A minibinder for Actinoplanes lumazine synthase

The target was 6,7-dimethyl-8-ribityllumazine synthase from Actinoplanes, with the sequence: MAGFGDPKMETVDAAGLRLGIVGARWHSDLIDHMIERARAAAAECGVTDVVVTRVAGSVELPVVAQALARTCDAVVALGVVIKGETDHYAYVNESVTSGLTRVALDERTPVGHGVLTVHSMGQARDRAGLEDSIEDKGWQSTVAVLDAALVLRDLAKN

The starting design was a 64-residue minibinder: NRYEEEIAFYSELNQALIELKDSVYDRIDQGEDPEENKVIADILEKAIELAKFLTREVKEEMAQ

Predicted starting complex, target first:
């Protein structure tokens, strides 16, 4: 039975684009893997110019994504927010989502929301692109943001 | 071979358990029997870890 989730993504030819990756250090084993999935997606899309930066936690992702957005053609933000670990789950999710959206619009640069917002570490692992995961959020978010960067480039060619 | 068949079985089991777990968390979010469904979700989390462990054990035996 096929998994339920985002539509399947196909790689795009993004050679020449620069990708910024910002990952939270909280839950570093999982986020390290998601970063490697994002790198794999970039390589499969022909991207060789990749900048990787880390921040303490998910709430710090938007401001650093903004800095990356000013020098990169696309940015992907990677983190995990688990409902059972914080009494401020809704606040953190809203802060990150609103912040990343604002960065993308203010900087006119695609920003991929690769932040897992889940009830458990098990759900996070299900989506992190591990061998036995049902989704690969780091990979999928990266392909999506590179595709969006290509669309923006094409729109700028009048 | 037998190792590949066992891995396939545990992979299918793992997939089904994850889908059920996600459904149970959706019910919790909707306010449907949240205390009972939290127990069910915890049981499913443990079953998934067991399926992953058994898969790893078969792969280790196959590599020997």

The site combined the target's helical residues Lys83, Gly122, Gln123, Asp126 and Arg127 with loop residues His119, Ser120, Glu131, Asp132 and Ile134, forming a largely polar and charged surface. All structures and effects described here were computed rather than measured.

On the binder's first helix, Ile18 rested against the target's Asp126 and Ile134, and Lys21 formed a salt bridge with Asp126. Binder Asp22 paired with Arg127 and hydrogen-bonded to Gln123, though it lay near the like-charged Asp126. Binder Tyr25 lay against His119 and Gln123, while Asp29 paired with Lys83 and hydrogen-bonded to His119. From the second helix, Glu45 hydrogen-bonded to the target's Ser120, Lys52 paired with Asp126 and touched Asp132 while lying near Arg125, and Lys59 paired with Glu131.

The first candidate combined N14I and Q15K, which were predicted to be helpful. In the binder's first helix, Asn14 had only grazed the target's Asp132, and Gln15 its Ile134. Neither replacement kept a steady hold on the target, so the contacts did not explain the gain. This candidate became the current lead.

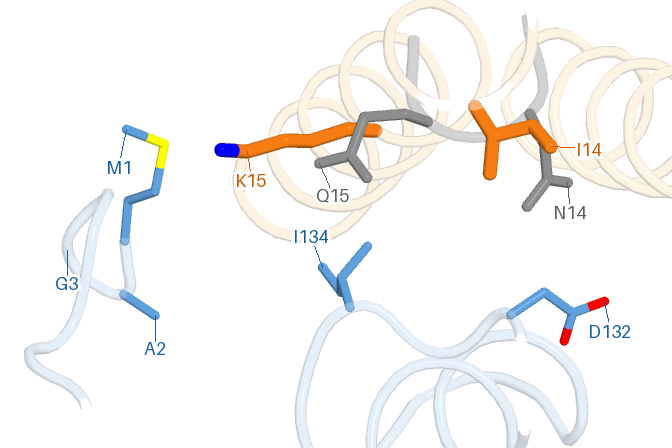
N14I and Q15K are shown near target Asp132 and Ile134, with old side chains gray, new ones orange and target residues blue. Each close-up shows one of several predicted models, with close polar atoms joined by dashes; only those that persist from model to model count as bonds in the text.

With E45Q and K52F, both in the second helix, computed binding went down sharply. Glu45 had hydrogen-bonded to the target's Ser120, and Lys52 in the current lead had formed salt bridges with Asp126 and Asp132. With both charges removed, the binder could not be placed reliably on the target. Either change could have been responsible, and neither was kept.

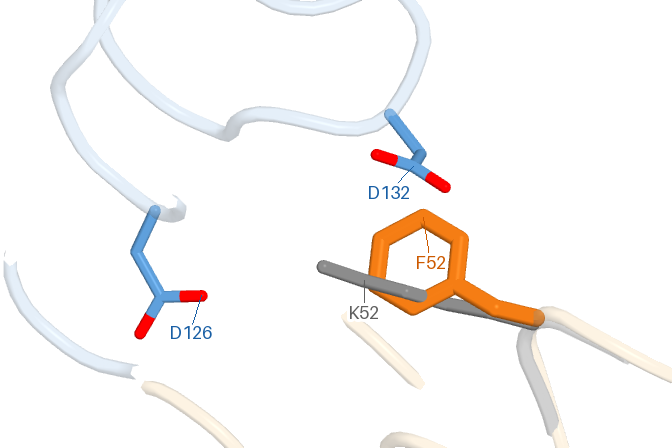
K52F is shown beside target Asp126 and Asp132, with the candidate overlaid on the earlier pose.

The pairing of I18V and T55K was predicted to stabilize the complex greatly. The smaller Val18 touched the target's Asp126 and Ile134, just as isoleucine had. On the second helix, Thr55 had lacked a steady partner, whereas Lys55 formed salt bridges with the target's Glu131 and Asp132. Binder Ile14 also settled against Asp132, while Lys52 lost its salt bridges. A long, positive side chain reaching an acidic loop was a plausible source of the gain, although the changes came together. Both entered the current lead.

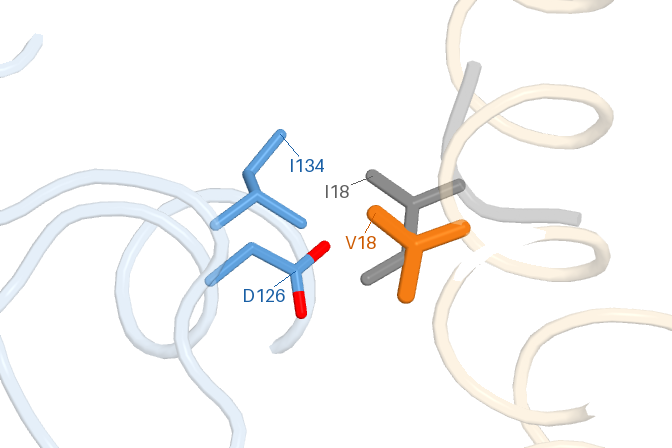
I18V is shown with target Asp126 and Ile134.

K55H, made alone, was predicted to be very harmful. Histidine, shorter and mostly uncharged at neutral pH, kept neither of lysine's salt bridges to the target's Glu131 and Asp132, and binder Ile14 lost its contact too. New salt bridges from binder Lys52 to Asp126 and from binder Arg56 to Asp132 evidently did not compensate, suggesting that the placement of the positive charge mattered. Lys55 stayed.

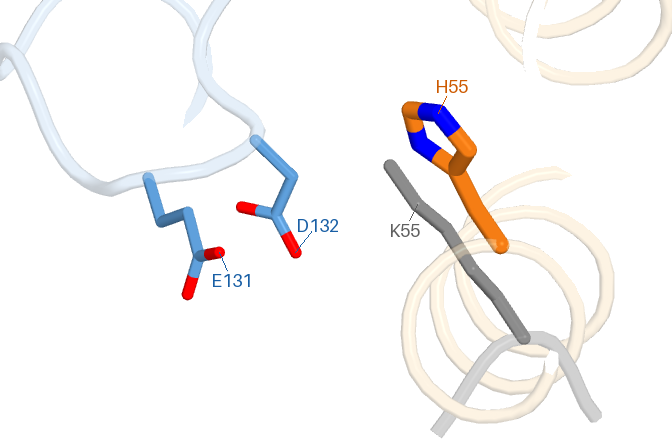
K55H is shown with target Glu131 and Asp132.

Computed binding fell steeply with I14K. Where Ile14 had rested against the target's Asp132, lysine made a hydrogen bond to that residue's backbone, but no salt bridge. An exposed hydrogen bond competes with water and may have been a poor exchange for the fit of a branched, nonpolar side chain. The current lead retained Ile14.

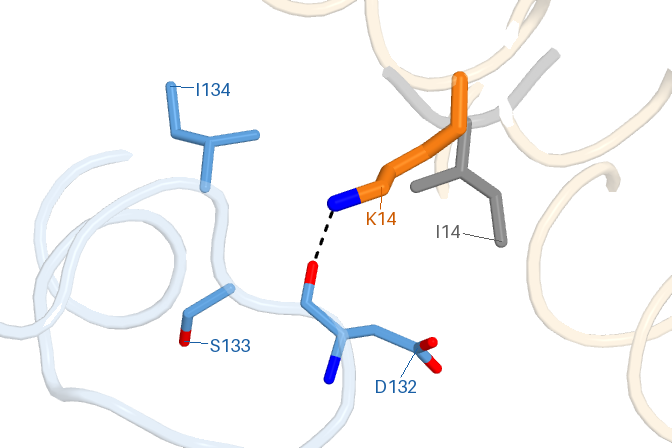
I14K is shown with target Asp132, Ser133 and Ile134.

The next candidate, R56Q, was predicted to stabilize the complex. Neither arginine nor glutamine at this second-helix position made a lasting contact with the target, so the interface offered no direct explanation. The change was carried into the current lead.

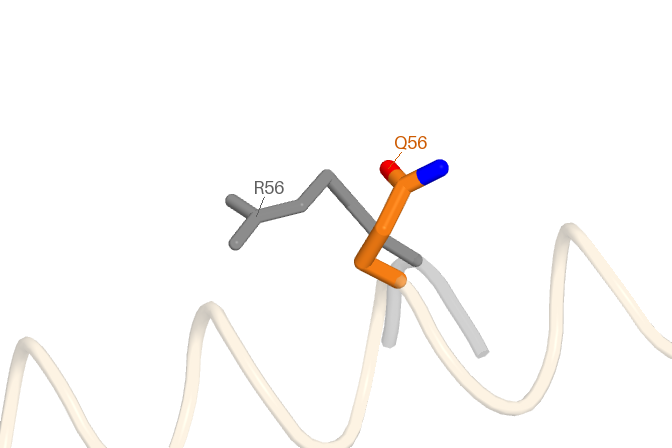
R56Q is shown on the binder, with no target residue near enough to be drawn.

K21Q was predicted to destabilize the complex severely. The salt bridge from the first helix to the target's Asp126 disappeared, and neutral Gln21 merely brushed Gln123. The binder shifted, losing the contact of its Ile14 with Asp132 and the hydrogen bond of its Glu45 to Ser120. Binder Lys52 picked up Asp126 and Asp132, and Asp22 moved clear of Asp126, but this was apparently not enough. Lys21 seemed to help position the whole binder, and it was retained.

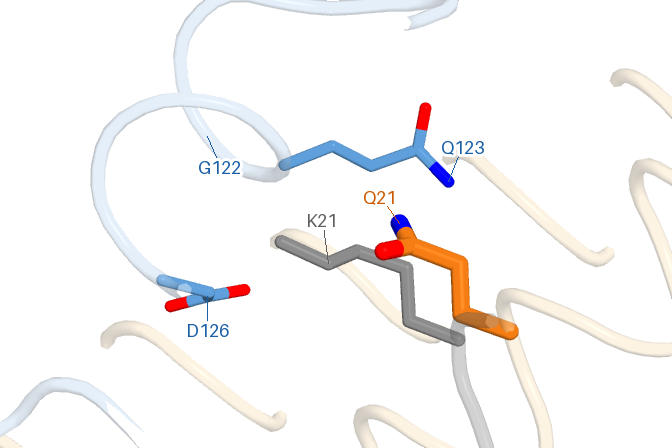
K21Q is shown with target Gly122, Gln123 and Asp126.

When E6M accompanied K21Q, computed binding again dropped far below that of the current lead. Position 6, early in the first helix, had no steady target contact as either glutamate or methionine. The salt bridge to the target's Asp126 was lost once more and the binder shifted, this time drawing its Val18 off Asp126 as well as Ile14 off Asp132. Methionine offered no rescue, and both changes were dropped.

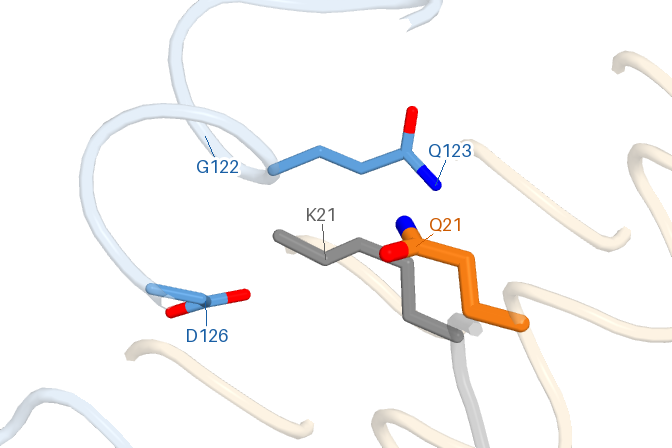
K21Q, from the candidate also carrying E6M, is shown with target Gly122, Gln123 and Asp126.

The single change E45H was predicted to be highly harmful. Glu45 had linked the second helix to the target's Ser120, and with histidine there the binder had no dependable placement. A carboxylate is a good hydrogen-bond acceptor for serine, and the histidine ring may have lacked the necessary reach or charge. Glu45 was kept.

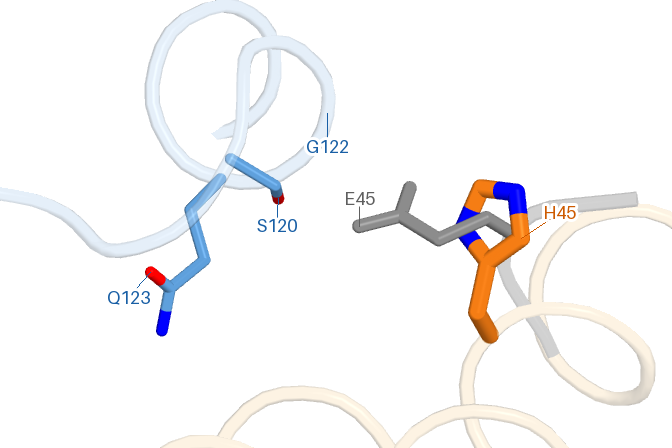
E45H is shown with target Ser120, Gly122 and Gln123.

Together, E45K and K59N sent computed binding far down. The former reversed the charge facing the target's Ser120, and the latter put a short, neutral amide in place of the lysine paired with Glu131. No trustworthy arrangement of the complex emerged. The result agreed with the sensitivity of position 45 but left the separate cost of K59N unknown. The current lead was unchanged.

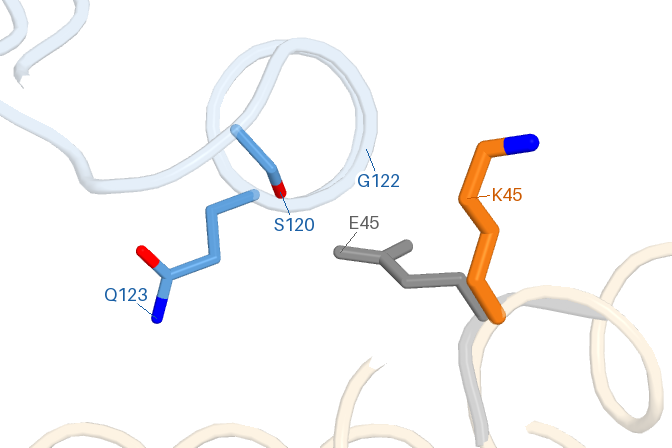
E45K is shown near target Ser120, Gly122 and Gln123, with the candidate overlaid on the earlier pose.

A candidate bearing K21D and D29V was predicted to destabilize the complex greatly. Asp21 brought a negative charge to the position that had paired with the target's Asp126, while Val29 could not reproduce aspartate's polar bonds to Lys83 and His119. Repulsion and lost pairing were both plausible causes, but the modelled placement was too uncertain to show either. The candidate was set aside.

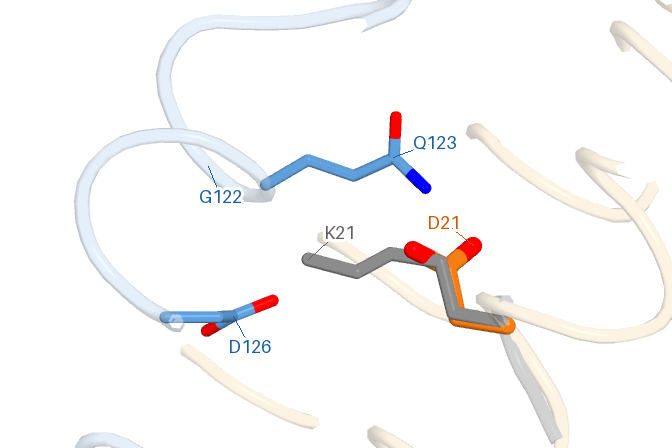
K21D is shown near target Gly122, Gln123 and Asp126, superimposed on the earlier pose.

Y25F with D29A was also predicted to be very harmful. Phenylalanine preserved the ring that had lain against the target's His119 and Gln123 but lacked the hydroxyl, and alanine removed the carboxylate that had engaged Lys83 and His119. The binder found no well-defined position, and the roles of hydroxyl and acid could not be separated. Neither change went forward.

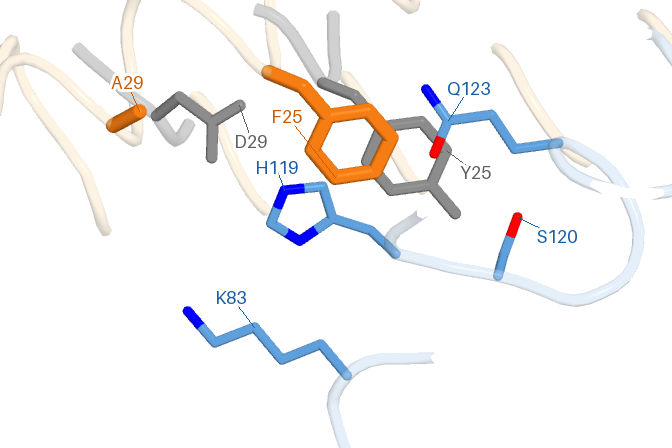
Y25F and D29A are shown with target Lys83, His119, Ser120 and Gln123.

A large fall in computed binding followed D22H and E45V. Each helix lost an acid: Asp22 had bonded to the target's Gln123 and Arg127, and Glu45 to Ser120. Histidine cannot form a salt bridge with arginine, and valine's side chain cannot hydrogen-bond. The resulting complex was too uncertain to assign new contacts, and the current lead kept both acids.

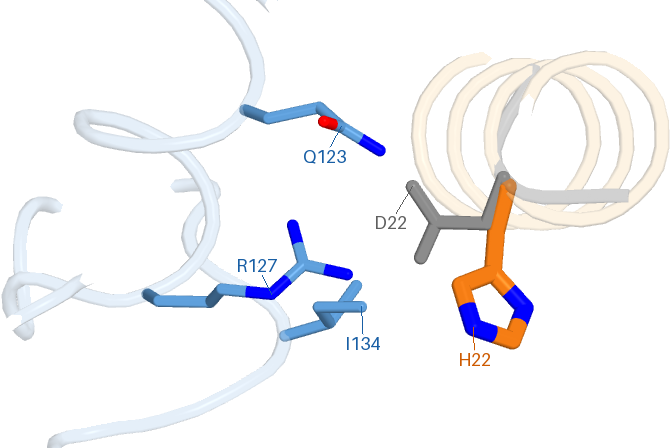
D22H is shown near target Gln123, Arg127 and Ile134, superimposed on the earlier pose.

K59R was predicted to be harmless, leaving computed binding about the same. Arginine preserved the salt bridge from the second helix to the target's Glu131, suggesting that either long, positive side chain could serve. With no clear gain, Lys59 remained.

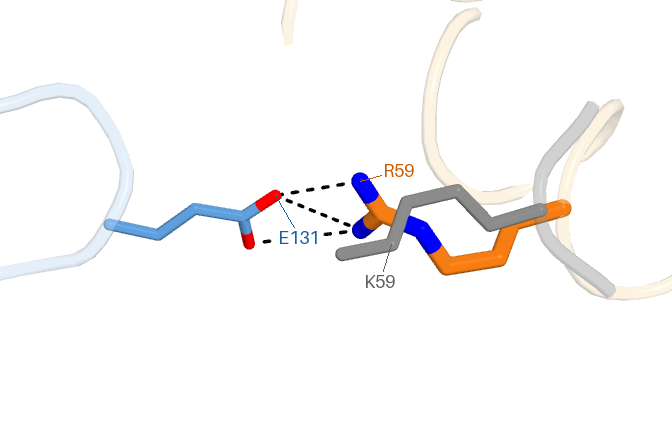
K59R is shown with target Glu131.

The combination of D29Q and K55L was predicted to be strongly destabilizing. It removed the charge paired with the target's Lys83 at one end of the interface and the charge paired with Glu131 and Asp132 at the other. The binder could no longer be positioned with any certainty. This fitted the earlier result for K55H, without isolating the effect of Gln29, and both changes were discarded.

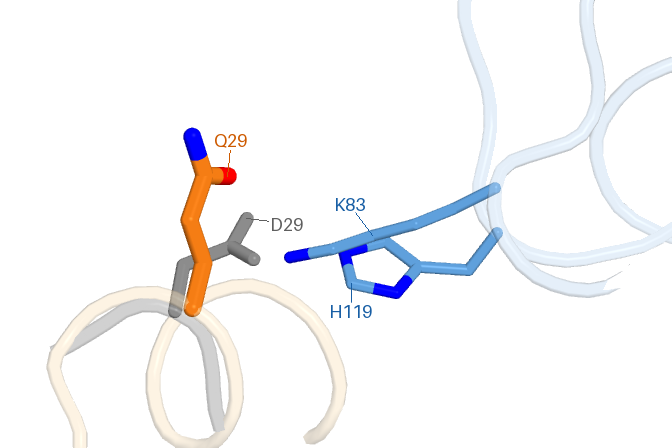
D29Q is shown near target Lys83 and His119, with the candidate overlaid on the earlier pose.

With V18I and K52A, computed binding was essentially unchanged. Ile18 met the target's Asp126 and Ile134 as valine had. Binder Lys52 by now only skimmed Asp126 and Asp132, and alanine kept a faint contact with Asp132. Unless the changes offset each other, this suggested that Lys52 was dispensable here and that the earlier gain from I18V and T55K owed more to the lysine. The current lead stood.

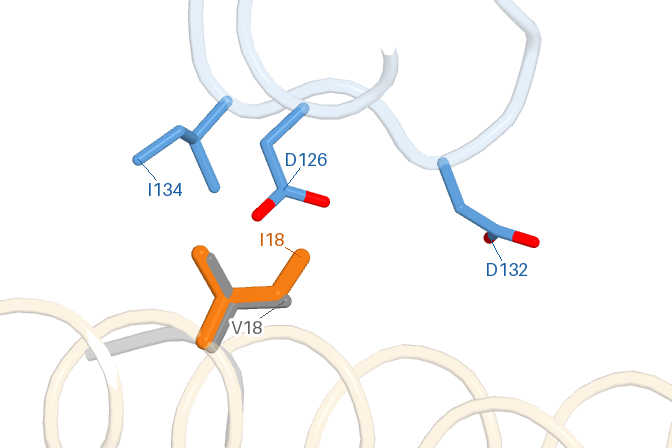
V18I is shown with target Asp126, Asp132 and Ile134.

The best design overall carried N14I, Q15K, I18V, T55K and R56Q, and had a confidently modelled interface with computed binding far above that of the start. Its sequence was: NRYEEEIAFYSELIKALVELKDSVYDRIDQGEDPEENKVIADILEKAIELAKFLKQEVKEEMAQ

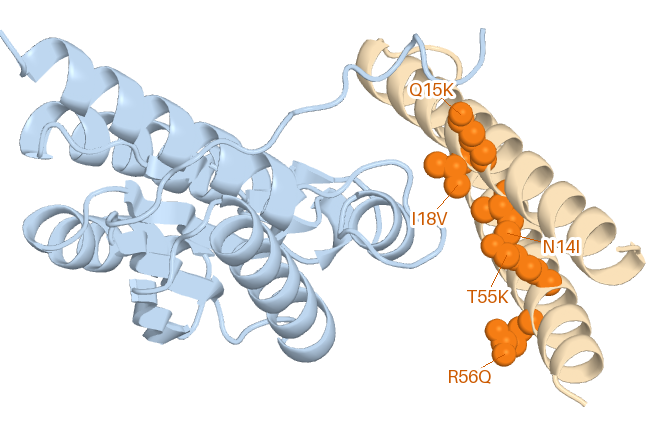
The final complex is shown with the target pale blue, the binder pale orange and side chains that differ from the start as orange spheres.

Against this target, the predictions favored a binder whose charges matched the site locally. Long, positive side chains suited the target's acids: binder Lys21 for Asp126, Lys55 for Glu131 and Asp132, and lysine or arginine at 59 for Glu131. Acids suited the rest: binder Glu45 for Ser120, Asp22 for Gln123 and Arg127, and Asp29 for Lys83 and His119. Packing came from the binder's Ile14, valine or isoleucine at 18, and Tyr25, although positions 22, 25 and 29 were only ever changed alongside others. Glutamine was preferred to arginine at 56 for no visible reason. The predictions argued most directly against lysine at 14, glutamine at 21 and histidine at 45 or 55, and more broadly against neutralizing or reversing the charges at 21, 45 and 55.